# Editing a minibinder against an Activator of Hsp90 ATPase homologue

The target is the bacterial Activator of Hsp90 ATPase homologue 1/2-like C-terminal domain-containing protein.

Target sequence: MNSFSAEKSIFIEAPAAKVWDALTNPKLIKQYFFGVDVISDWKVGNPILYKGSWEGKSFEDKGTILEMDPEKRMVCDYWSSFSGLPDTPENRQKITYTLTPKEKGSQLQILQENIPTEKAREDSEKNWGIVLEAMKKLLENEN

Starting binder: NEELREEAEEIEDIARNAEGFLGIARARYALERLERMLEEAIEEGDDEAIVVARRLMRRVRRLLRRLFEEGEEAERRAERQ

Backbone model:
């Protein structure tokens, strides 16, 4: 029974196009995602990798892009090398990014599904809060 | 030094709150920034900043080693299945 879900939303005072650029632009991701490199061609069916290294050791999260509707919605599956679970289809989580334009900015919602434990669910919500707040600060400071 | 104080606060938050991929990413990024600050402090001859930066870098390296050891154990666990 491994189907916990985490949800995190944030309102960003920026147009949907700018928020979407931050989700798919390696230069911006590196800034708000703590120096992490992303490798993807952003095409459905193709991989997305988040990577870094330290002293010859690498760390990564990876997935496959399952849906892509620019400026509106992206769905990826997800597995981490630090998960403690083998990388099998049943262990992959699903992350849904939903972007909704609003009168004075944009609402970004993250839904992460198939999380194996309540502890991991709590960690996921906390982690998304940290990342999304960094993105908000980056985009709102750019004017 | 305001930048070093900000990094000290970030390191403390990582130690309390971060695990796994994000914890490693945050810690490595903090270490990169500290390395630049140390180089600048050396170039400027700022002995107090050099001491503080080196102390923070030692703390971050210990945190990184711990986080990687935890991830390696998780990976070994996954491989046994």
């Amino acid at each position: 029974m491994n189907s916990f879900s985490a949800e995190k939303s944030i309102f960003i005072e920026a147009p949907a196009a700018k928020v979407w650029d931050a989700l798919t632009n390696p230069k911006l991701i590196k800034q708000y995602f703590f120096g992490v490199d992303v490798i993807s061609d952003w095409k459905v069916g193709n991989p997305i990798l988040y990577k870094g290294s330290w002293e010859g050791k690498s760390f990564e999260d990876k997935g496959t892009i399952l849906e892509m509707d620019p400026e509106k919605r992206m769905v990826c599956d997800y597995w981490s090398s630090f998960s403690g679970l083998p990388d099998t289809p049943e262990n992959r989580q699903k992350i849904t990014y939903t972007l909704t334009p609003k009168e004075k900015g944009s609402q970004l919602q993250i839904l992460q599904e198939n999380i194996p434990t309540e502890k991991a669910r709590e960690d996921s919500e906390k982690n998304w809060g940290i990342v999304l707040e960094a993105m908000k600060k980056l985009l709102e400071n750019e004017n | 030094n305001e930048e070093l104080r900000e990094e000290a606060e970030e390191i403390e938050d990582i130690a309390r709150n971060a695990e796994g991929f994000l914890g490693i990413a945050r810690a490595r990024y903090a270490l990169e920034r500290l390395e630049r600050m140390l180089e600048e402090a050396i170039e400027e001859g700022d002995d107090e900043a050099i001491v503080v930066a080196r102390r923070l870098m030692r703390r971050v390296r210990r945190l990184l080693r711990r986080l990687f050891e935890e991830g390696e154990e998780a990976e070994r666990r996954a491989e046994r299945q």

All structures and outcomes here come from computed predictions and their scores, not from measurements.

## E72L and A78L

Both edits sit in the binder's third helix, where E72 forms a salt bridge with target K57 and A78 rests against target G84 and L85. Predicted affinity falls, so the starting design remains the baseline.

L72 has no lasting partner, and L78 reaches only what alanine already reached. Either the lost charge pair or the extra bulk against the target loop could be responsible.

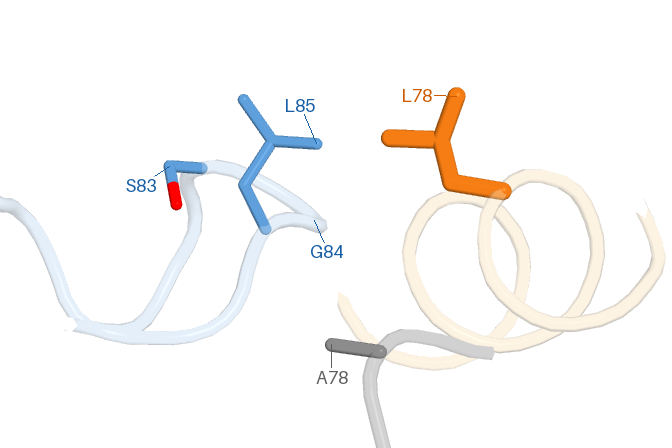
A78L beside target S83, G84 and L85, with the old binder laid onto the new pose, the old side chain gray, the new one orange and target residues blue. Only one of the repeated predictions is pictured each time, with dashes for its possible hydrogen bonds; the text follows the consensus of the predictions, so the two can differ.

## A78G

This edit removes the methyl group that binder A78 sets against target G84 and L85. The score is about the same, and the baseline stays.

G78 only grazes that loop, while binder R28 gains a hydrogen bond to the backbone of target S53. The methyl group seems to contribute little.

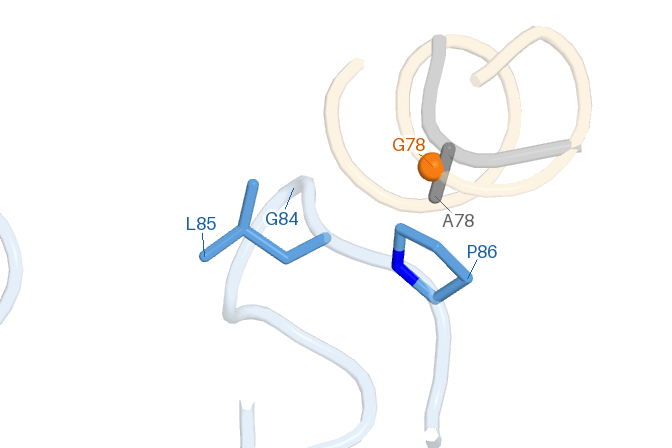
A78G next to target G84, L85 and P86.

## E19G

Binder E19, in the loop before helix 2, pairs with target K119 but also lies near the like-charged target D123. With glycine there, the mutant is inferior by the score and is dropped.

G19 makes no stable contact. Binder F21 also loses target Y50 and E60, and binder A25 loses target F59, suggesting that glycine here changes how helix 2 sits.

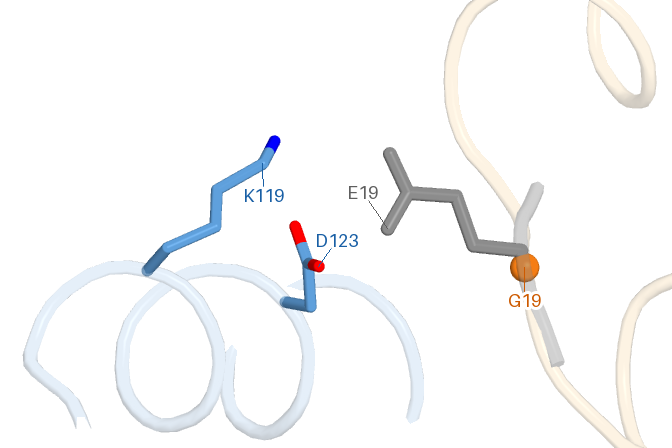
E19G with target K119 and D123.

## G20F, R26K and R61H

In the binder, loop residue G20 brushes target F82, R26 in helix 2 lies against target F34 and I130, and R61 in helix 3 meets target W54. Predicted affinity holds roughly level, and none of the edits is kept.

F20 settles on F82, and H61 retains W54 while hydrogen bonding to target E55. However, K26 gives up I130, and binder E19 loses its salt bridge. Gains and losses may cancel.

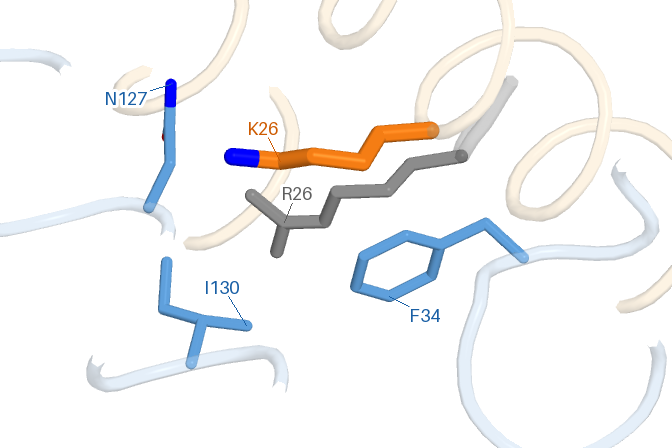
R26K near target F34, N127 and I130.

## E19K, A25W and Y29D

This mutant reverses the charge of binder E19, the partner of target K119. In helix 2 it replaces A25, which touches target F59, and Y29, which touches target F34 and G35. The score hardly moves, leaving the baseline in place.

W25 reaches widely, covering target V36, Y50 and F59 among others and hydrogen bonding to target D61. Yet binder F21 loses V36, Y50 and F59, so one ring may simply be displacing another. D29 keeps only F34, and K19 makes glancing contact.

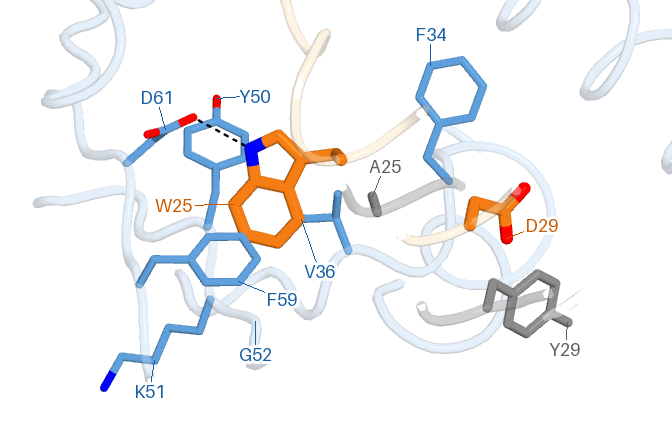
A25W and Y29D among target F34, V36, Y50, F59 and D61.

## E19I and L64K

Isoleucine replaces binder E19, opposite target K119, and lysine replaces L64, which leans on target W54 from helix 3. The pair lowers predicted affinity and is discarded.

I19 contacts target K119 and A120. K64 stays on W54, adds a backbone hydrogen bond to it and forms a salt bridge with target E55. Meanwhile, binder F21, L22 and I24 lose target E60, V131 and F59 respectively, and this disturbed packing may outweigh the new polar bonds.

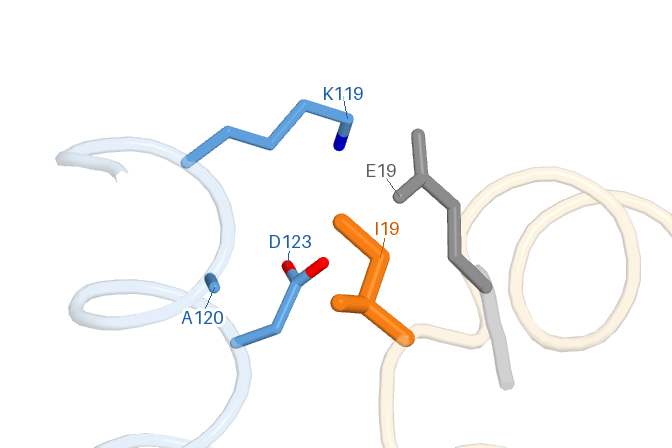
E19I with target K119, A120 and D123, the old binder laid onto the new pose.

## E19K, V51E and E75A

Binder E19 again trades its pairing with target K119 for a positive charge. In helix 3, V51 has no regular target contact, and E75 just reaches target S81. This mutant is superior by the score and becomes the baseline.

K19 skims target K119 and D123, E51 stays off the interface, and A75 remains marginal. Binder R28 gains the bond to target S53's backbone, but unsuccessful mutants have that too. Relief of repulsion from D123 may help, though no edit can be credited alone.

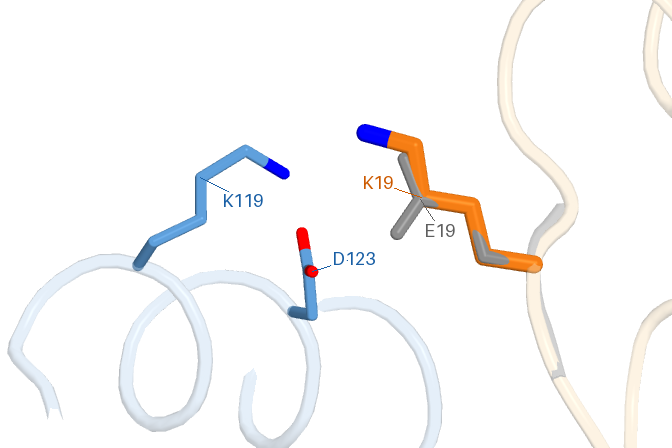
E19K facing target K119 and D123.

## K19W

The binder's new K19, in light contact with target K119 and D123, becomes tryptophan. Predicted affinity falls, so lysine stays.

W19 lies against target A120 and D123 and hydrogen bonds to the latter, so the contacts do not explain the decline. This loop position may suit a flexible, charged side chain better than a large ring.

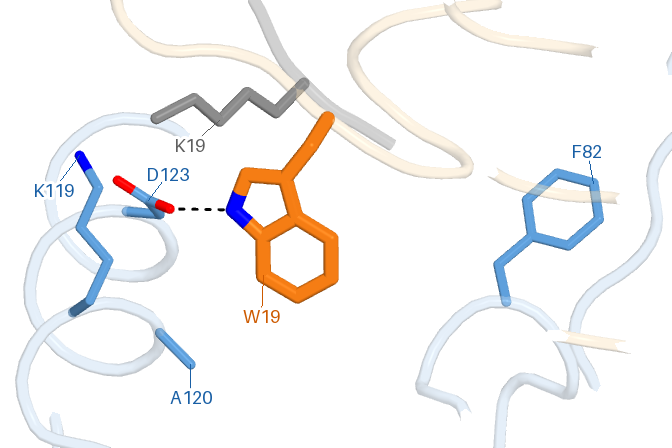
K19W with target F82, K119, A120 and D123.

## L22Q and R65E

Binder L22, in helix 2, nestles among target F33, F34, N127 and V131, while R65 in helix 3 grazes target W54. The result is inferior by the score, and neither edit survives.

Q22 keeps F34 and hydrogen bonds to N127 but loses F33 and V131. E65 makes fuller contact with W54. A polar amide probably suits the largely hydrophobic patch poorly, although the charge reversal may also matter.

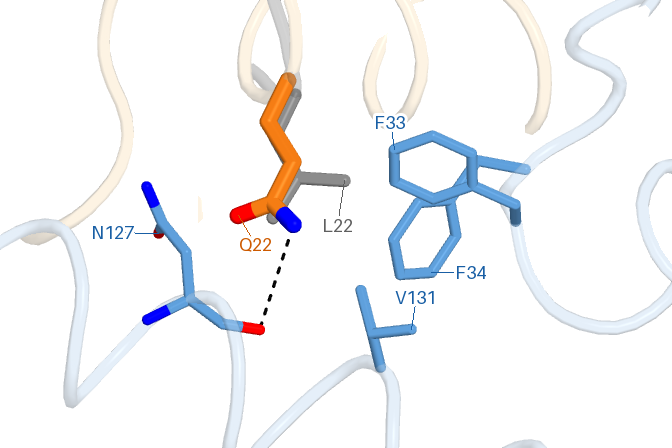
L22Q among target F33, F34, N127 and V131.

## A78L

Binder A78, now against target G84, L85 and P86, becomes leucine with no accompanying edit. Predicted affinity drops, and alanine is retained.

L78 touches the same residues, but binder A74 loses target F82 and binder Q81 loses target P86. The larger side chain seems to prop the end of helix 3 away from the target.

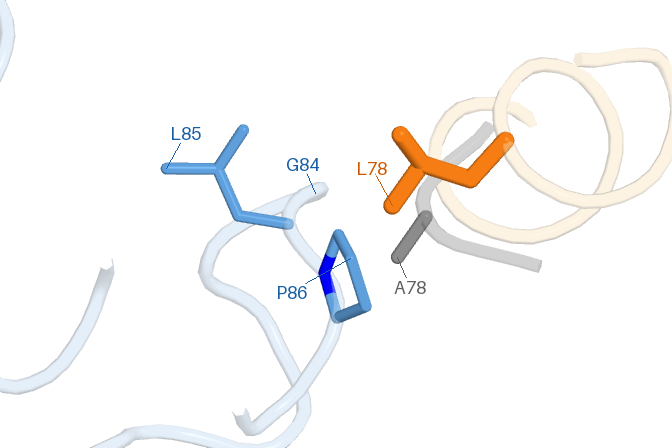
A78L against target G84, L85 and P86.

## L22M and V60A

Methionine replaces binder L22 at target F33, F34, N127 and V131, and alanine replaces V60, a helix 3 residue off the interface. Predicted affinity rises, and both edits join the baseline.

M22 keeps all but V131, and A60 remains out of contact. Elsewhere, binder D13 gains a salt bridge with target K126, binder R26 swaps target I130 for a hydrogen bond to N127, and binder R61 returns to target W54. Flexible, nonpolar methionine may let the binder settle differently, but its effect cannot be separated from that of V60A.

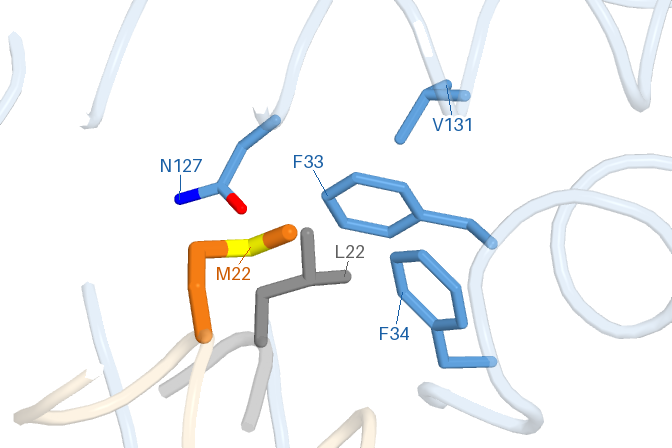
L22M with target F33, F34, N127 and V131.

## A25I, R28S and G71V

Binder R28, in helix 2, hydrogen bonds to the target backbone at F34, G35 and S53 and lies along target W54 and F59. Binder A25 also touches F59, and G71 in helix 3 brushes target F82. The mutant is far inferior by the score and is set aside.

S28 holds none of arginine's contacts. I25 shifts to F34 and V71 meets F82, while binder F21 loses target Y50 and E60. Removing the arginine network is a likely cause, though the added bulk may contribute.

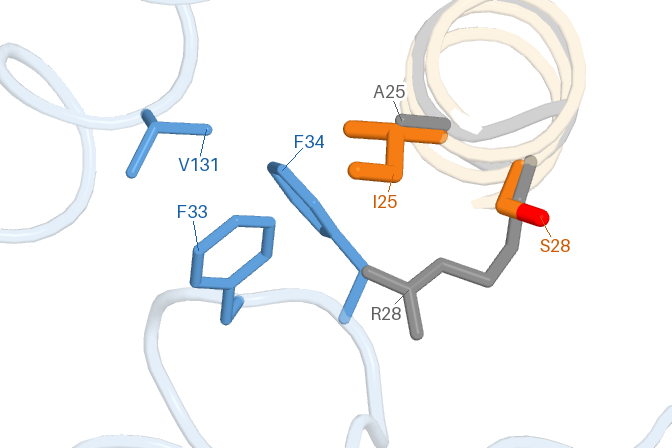
R28S and A25I with target F33, F34 and V131, the old binder laid onto the new pose.

## R28H

Here only binder R28 changes, with its bonds to the target backbone and its contacts with target W54 and F59. Histidine brings a fall in predicted affinity, so arginine stays.

H28 retains just W54, and binder A25 loses F59. Histidine apparently lacks the reach and the array of hydrogen bond donors that this site favors.

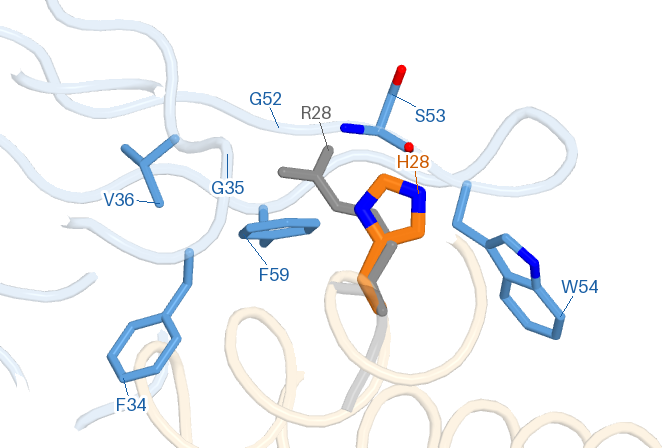
R28H amid target F34, G35, S53, W54 and F59.

## A18G

Binder A18 sits in the loop before helix 2 without a consistent target partner. The glycine mutant proves superior by the score and takes over as the baseline.

G18 has no partner either, so contacts offer no explanation. Glycine may let the loop turn with less strain.

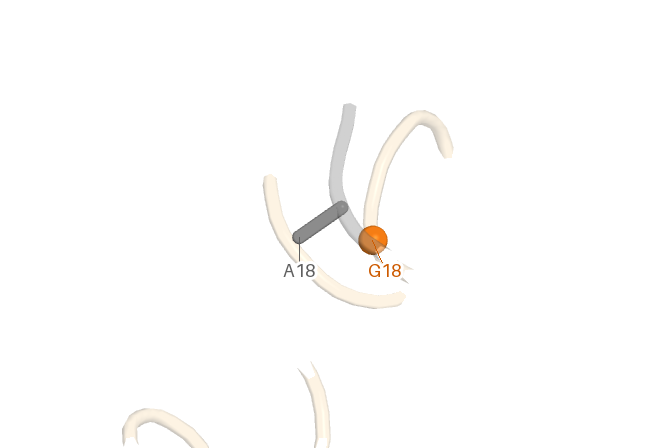
A18G, with no target residue near enough to draw.

## M22V and A78Y

Binder M22 touches target F33, F34 and N127, and binder A78 sits on target G84 and L85. Predicted affinity falls sharply, and the baseline stands.

V22 gains target V131 but loses F34, while Y78 shifts to target L85 and P86. Binder D13, R26 and R28 lose their polar bonds to target K126, N127 and F34 respectively. Bulk at 78 was already unfavorable with leucine, and the short, branched valine may add to the cost.

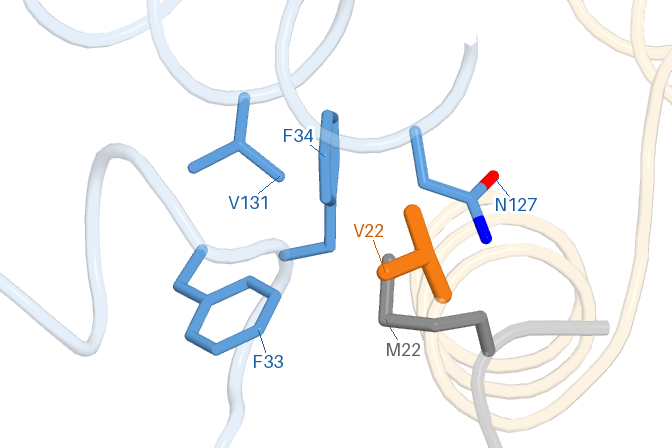
M22V beside target F33, F34, N127 and V131.

## L64R and A75L

In the binder's third helix, L64 contacts target W54, and A75 now rests on target S81 and F82. By the score this mutant is greatly inferior, and it is not kept.

R64 holds W54 and adds a salt bridge to target E55, but L75 only skims target W79 and S81. Binder A25 loses target F59, and binder R26 loses its bond to target N127. Leucine may be too large at 75, and a positive charge at 64 again accompanies lost contacts along helix 2.

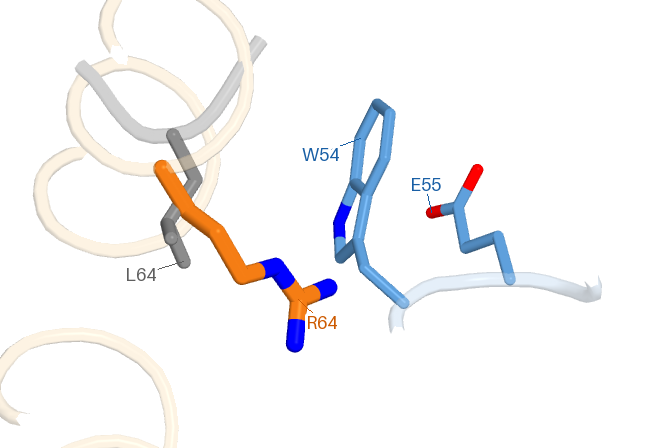
L64R with target W54 and E55.

## The final design

The best design carries A18G, E19K, L22M, V51E, V60A and E75A. It is far superior to the start by the score, and its interface is predicted with confidence.

Final binder: NEELREEAEEIEDIARNGKGFMGIARARYALERLERMLEEAIEEGDDEAIEVARRLMRRARRLLRRLFEEGEEAARRAERQ

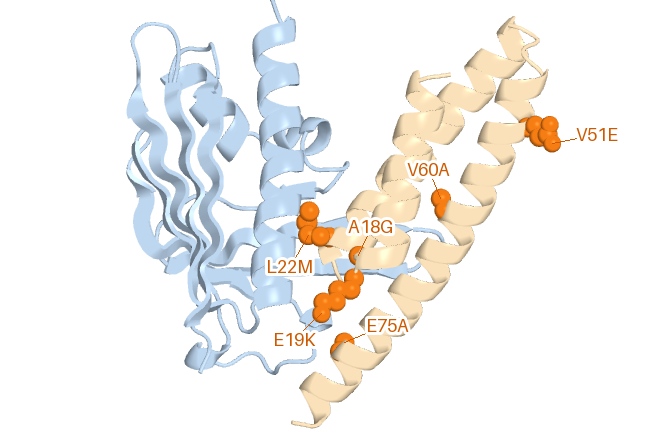
The final complex, with the target pale blue, the binder pale orange and side chains that differ from the start as orange spheres.

## What this target wants

The predictions favor a binder that covers the target's aromatic residues with helices 2 and 3. The clearest preference is for arginine at binder position 28, bonding to the target backbone while lying along target W54 and F59. Binder F21 supplies a ring against target V36, Y50 and F59, and a flexible hydrophobic residue at 22 appears to suit target F33 and F34. Binder L31, L64 and F68 give target W54 nonpolar company. Binder D13, R26 and E72 add polar links to target K126, N127 and K57 respectively.

In the binder's loop, the predictions favor glycine at 18 and a charged residue at 19 over glycine or tryptophan. Position 78 is best kept small, as perhaps is 75. Glutamine or valine at 22 and positive charges at 64 look worth avoiding, though each appears only alongside another edit. Extra contacts from larger side chains do not raise predicted affinity here when they displace existing ones.